Researcher: The target is a bacterial DUF559 domain-containing protein.

Target sequence: MHKNKWMGRRFNQWIENNLRQMFGDEWMLDNPPANFEVLLNYSTKLKQTCGSYEYSIANRLRKLGLPIEHQAIYFNRYIADLTLFEARTIIELDGPEHQFKKEKDQTRDEVFIRFGFDVHRWPMPMKTEDLDRKILSFFKAYRRFAKNYPLKPLVRSPLLEKAYPNGLVQRALNLKEIKSKKDH

Starting minibinder: LKGYKEVLKEAESMEEKKALAKFLLVHIRVTRNEIEALIASGIAGKEELEEFKKEVKEINEIEKELKAILAS

Backbone model:
């Protein structure tokens, strides 16, 4: 299904405006957006060549009933290892090299937070027992959260609707429309 | 609000509690963004505006508590 190109351009512009506001023009020059088709090809390649270890983690979470996306593309810049989108949650499986990339990881996490996500960074490799505990703890935490706080539409205002341009959250809940004099 | 402290206490390990704190942070940050957008829109009446500002302040305090859990 072909997506609306006009909505895609507005969304991309909104991403770039927020990143410029967060980090300034010099950062934008140093961190340009990648071509989406290039990112898509790279994501597909990562799915095909990811270690059985990473794929195994995704499958274990999926078997627990979590709709995990693997190698999802964000903000024309990042490919996230694992995503639980309904909770706006990223799981990054960090190899040893990430201890030398703390500033880049922090910047990446701040970007995700700005756009309504959070990031769980799991150091890799782990002993089997440690990984089992991580997966179980994550799952139990999610179940406890979802039981007590039903997931709600994220966009209820014009500003938040720009953050999620697909219109997944109805403008009808916008307070302005509710106050349109009830003559409708 | 809404019993989040009790929910946090029910976590059976610190690792579970930290994961739960991250899920809660997403929830309250999204809520705060919605409220701040409503405040900025100018559509709220005087009483609604005061309630929105009060709710934002409460969310900011919850955020501090959740971040403290993550830092522990």

Modeller: All structures and binding changes discussed here are computed predictions, with no laboratory measurement behind them.

Researcher: What happens with E10I and E34K in the binder?

Modeller: Predicted affinity is far lower, and the mutant has no reliable placement on the target. E10, in the binder's first helix, lies against target R144, forming a salt bridge and a backbone hydrogen bond. Isoleucine cannot pair with that charge. E34, in the second helix, only grazes target K152, P153 and R156, where lysine might be repelled. Either swap could be responsible.

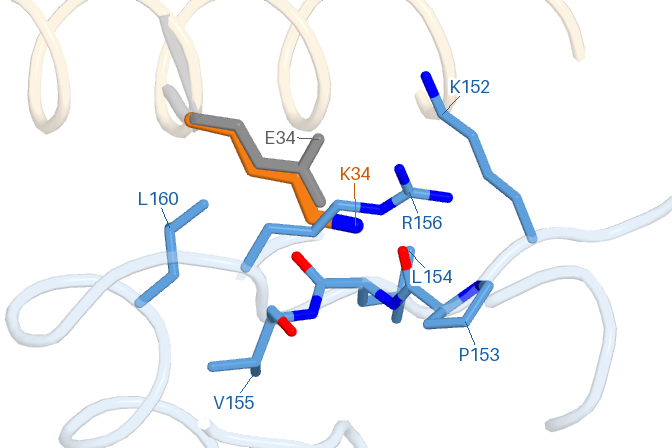
E34K overlaid on the earlier pose near target K152, P153 and R156, with the old side chain gray, the new one orange and target residues blue. Dashes in these pictures mark polar contacts in a single prediction; some don't hold up in repeat predictions, and the text doesn't count them.

Researcher: And A11T with A19P?

Modeller: This mutant is predicted to bind much worse, without a dependable pose. Loop residue A11 just brushes target R144, while A19 sits lightly against target H120, S137, F138 and A141. Proline there may kink the second helix, which supplies most of the interface.

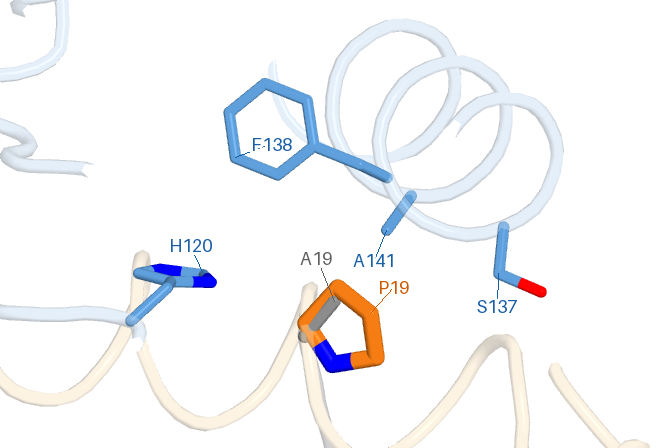
A19P overlaid on the earlier pose beside target H120, S137, F138 and A141.

Researcher: What about L1Y and F52V?

Modeller: The pair underperforms in silico. Either side chain at the binder's first position merely skims target Y149, and position 52, in the third helix, has no lasting target contact. The pose shifts, adding a salt bridge from binder E12 to target R144 and a hydrogen bond from binder R29 to the target's F117 backbone. Those gains do not explain the decline.

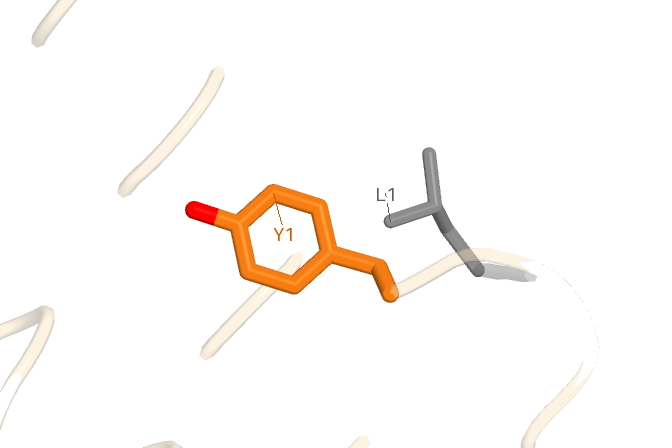
L1Y, with no target residue close enough to draw.

Researcher: How do F23Y and I43S fare?

Modeller: Predicted affinity falls sharply, leaving the docking uncertain. Binder F23, on the second helix, nestles among target A87, T89, F138, A141, Y142 and F145. Tyrosine's hydroxyl may fit poorly in that largely nonpolar pocket. However, serine also removes the loop side chain resting on target L175 and K176.

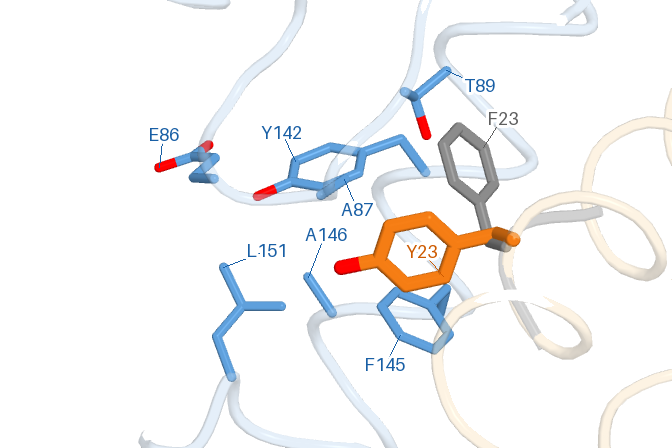
F23Y overlaid on the earlier pose near target A87, T89, Y142 and F145.

Researcher: Suppose we combine E10M and F23I.

Modeller: That underperforms badly in silico, with no trustworthy pose. Methionine cannot keep the salt bridge to target R144, and isoleucine is shorter than phenylalanine and lacks its flat ring. Both original residues look valuable, though neither is changed alone.

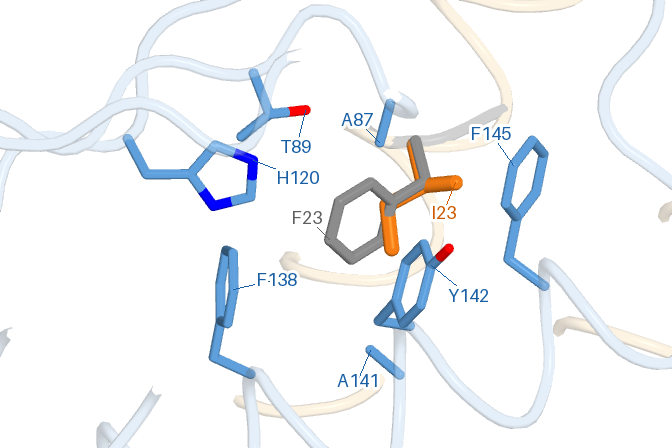
F23I overlaid on the earlier pose among target A87, T89, F138, Y142 and F145.

Researcher: What do L24Q and T31F do to the second helix?

Modeller: The mutant is predicted to bind worse. Binder L24 presses against target F145 and Y149, whereas glutamine hardly reaches them, suggesting that these rings prefer a nonpolar partner. F31 loses threonine's faint contact with target K152. New packing by binder L1, Y4 and L20 evidently does not compensate.

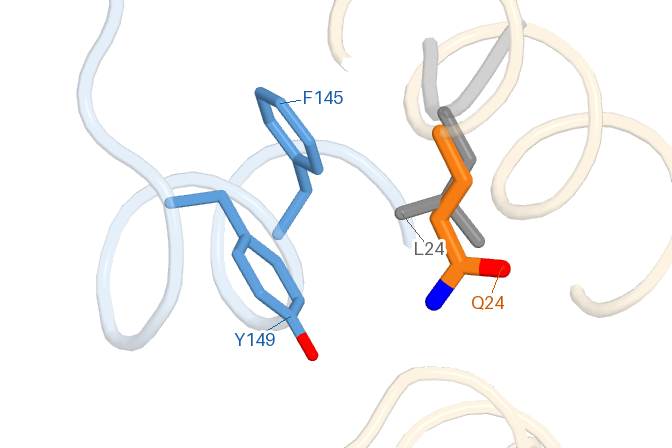
L24Q beside target F145 and Y149.

Researcher: And V30L with E51R?

Modeller: Predicted affinity is higher, making this the best design so far. On the second helix, V30 grazes target G116, and the longer leucine also brushes R88 and K152. Position 51, in the third helix, makes no sustained target contact with either charge. Such light contacts leave the gain largely unexplained.

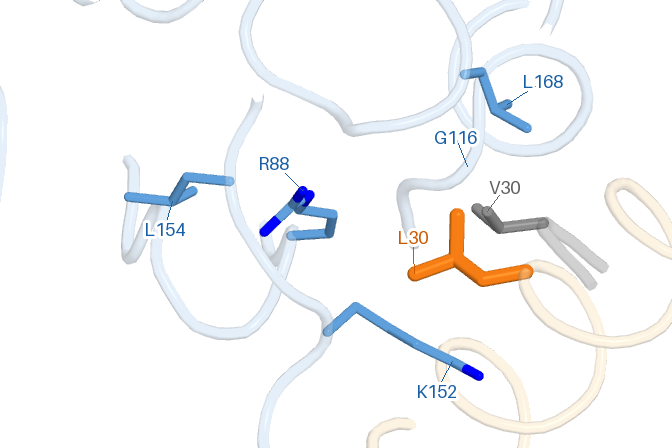
V30L near target R88, G116 and K152.

Researcher: Keeping those swaps, what if we add E16A and L24P?

Modeller: The mutant is predicted to bind far worse than the best design so far, and its placement is unresolved. Binder E16, on the second helix, lies against target K140 and A141 and pairs with R144; alanine lacks both the reach and the charge. Proline replaces the leucine facing target F145 and Y149 and probably distorts the helix.

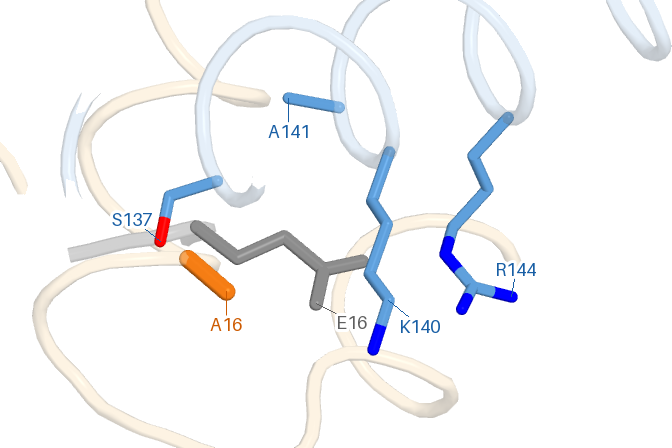
E16A overlaid on the earlier pose near target K140, A141 and R144.

Researcher: How about E16Y with L25H?

Modeller: Predicted affinity is much lower, with no credible pose. Tyrosine offers bulk but cannot replace the salt bridge to target R144. Further along the helix, L25 only skims target D118, and histidine, usually uncharged, would be an unreliable salt-bridge partner there. Their separate effects are unclear.

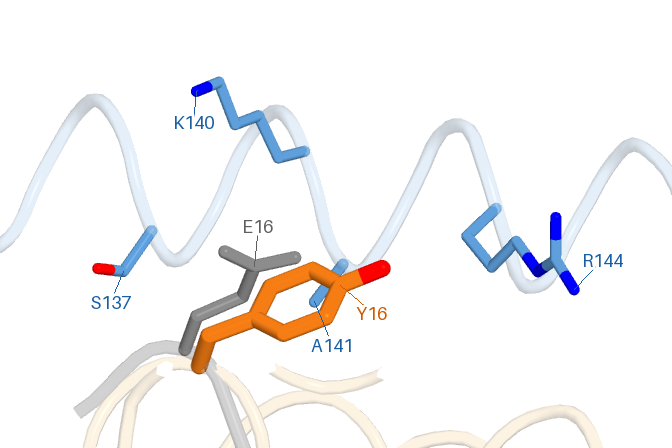
E16Y near target S137, K140, A141 and R144.

Researcher: What comes of K17L and L25R?

Modeller: This mutant outperforms in silico and becomes the best design so far. R25 forms a salt bridge with target D118, which leucine could not, while binder K22 gives up its own bridge to that aspartate. Binder N33 also settles against target Y164. Position 17, on the same helix, has no persistent target contact before or after. Arginine's long, charged side chain plausibly helps, but L17 may contribute indirectly.

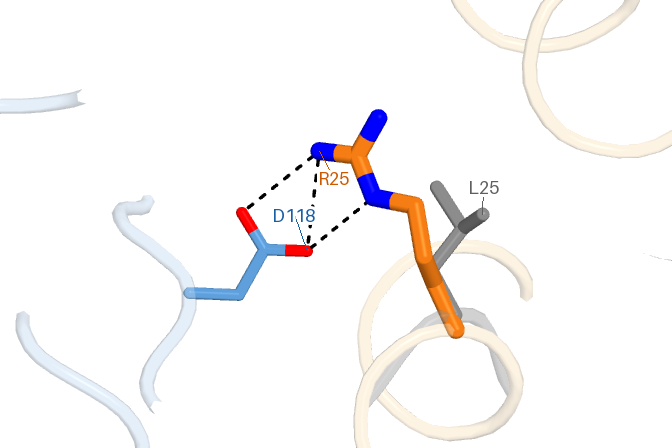
L25R beside target D118.

Researcher: From that design, what about R25S and L30H?

Modeller: Predicted affinity drops steeply, and no pose is convincing. Serine is too short and uncharged to keep the bridge to target D118. In the best design so far, binder L30 has a backbone hydrogen bond to target Y164. Histidine could in principle make it too, so any harm from that swap is harder to explain.

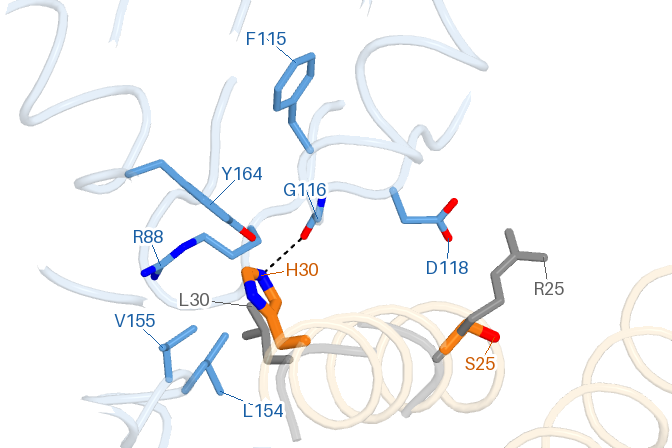
L30H and R25S near target R88, G116, D118 and Y164.

Researcher: And L1M paired with E16Y?

Modeller: They are predicted to bind worse. Methionine rests on target Y149, as leucine does in the best design so far. Y16 still lies against target K140 and A141 but loses the S137 contact and the R144 salt bridge, and binder E10 loses its backbone hydrogen bond to R144. This points to a preference for negative charge at position 16.

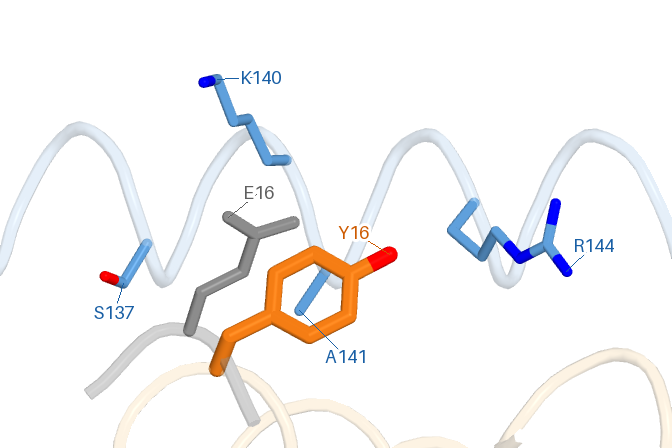
E16Y alongside target S137, K140, A141 and R144.

Researcher: What is the effect of L20I and L30P?

Modeller: The mutant underperforms by a wide margin in silico and has no settled pose. Binder L20 leans on target F145, and isoleucine, branching nearer the backbone, may fit differently. Proline could disrupt the second helix where it hydrogen-bonds to target Y164. Either could account for the loss.

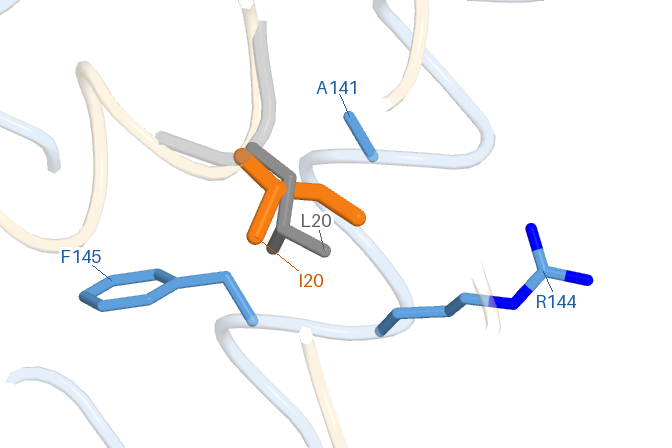
L20I near target A141, R144 and F145.

Researcher: How does L1M do with H27K?

Modeller: Predicted affinity is higher, so this is now the best design so far. M1 keeps the packing on target Y149. On the second helix, H27 touches target F145 and Y149, while lysine retains only F145, presumably through its hydrocarbon stem. Binder E34 also loses contact with target L160. These changes do not explain the improvement.

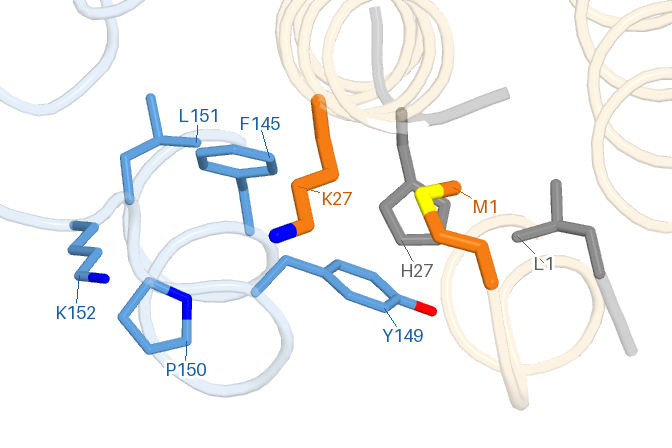
H27K and L1M near target F145, Y149 and K152.

Researcher: On that background, what about G3L and A44I?

Modeller: Together they are predicted to bind far worse, with the placement in doubt. Both sit in binder loops: G3 just grazes target Y149, and A44 has no regular target contact. Bulkier residues might strain these turns, but the contacts offer no clear cause.

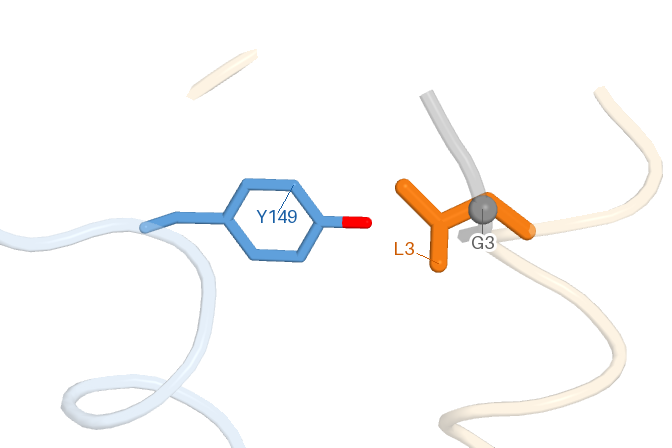
G3L overlaid on the earlier pose near target Y149.

Researcher: And A19L with R25F?

Modeller: Predicted affinity is lower. L19 fits more closely than alanine against target S137, F138 and A141, but F25 loses the bridge to D118 and makes no lasting contact. Binder K22 resumes pairing with D118, and R29 gains a hydrogen bond to the target's F117 backbone. Meanwhile, binder E15 shifts its packing from target R133 to S137, and E16 loses both A141 and its R144 bridge. The lost charge pairs may outweigh the added packing.

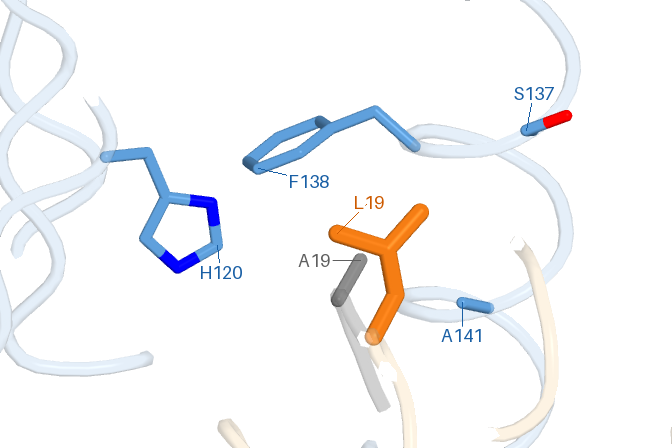
A19L beside target H120, S137, F138 and A141.

Researcher: Which design comes out best overall?

Modeller: The one carrying L1M, K17L, L25R, H27K, V30L and E51R. It is predicted to bind far better than the start, with a confidently modelled interface.

Final sequence: MKGYKEVLKEAESMEELKALAKFLRVKIRLTRNEIEALIASGIAGKEELERFKKEVKEINEIEKELKAILAS

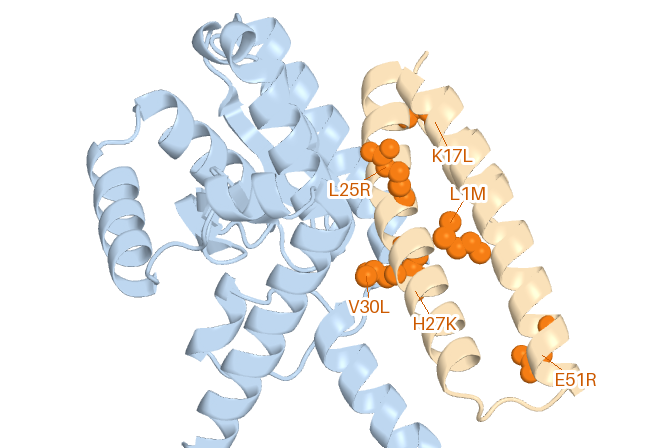
The final complex, with the target pale blue, the binder pale orange and side chains that differ from the start as orange spheres.

Researcher: What does this target want from a binder?

Modeller: The predictions favor an unbroken second helix with a nonpolar center and charged flanks. Binder F23 fills the pocket around target F138, Y142 and F145, supported by L20, L24 and V26. Acidic binder residues E10, E12, E15 and E16 meet the target's R133, K134, K140 and R144. On the other flank, R25 and R29 pair with target D118, while K22 hydrogen-bonds to the V119 backbone. The binder's N-terminus holds target Y149 through packing and backbone hydrogen bonds.

The predictions argue against prolines in that helix, losing the charges at 10, 16 or 25, replacing F23, or making position 24 polar. Because the swaps come in pairs, each single-position preference remains an inference.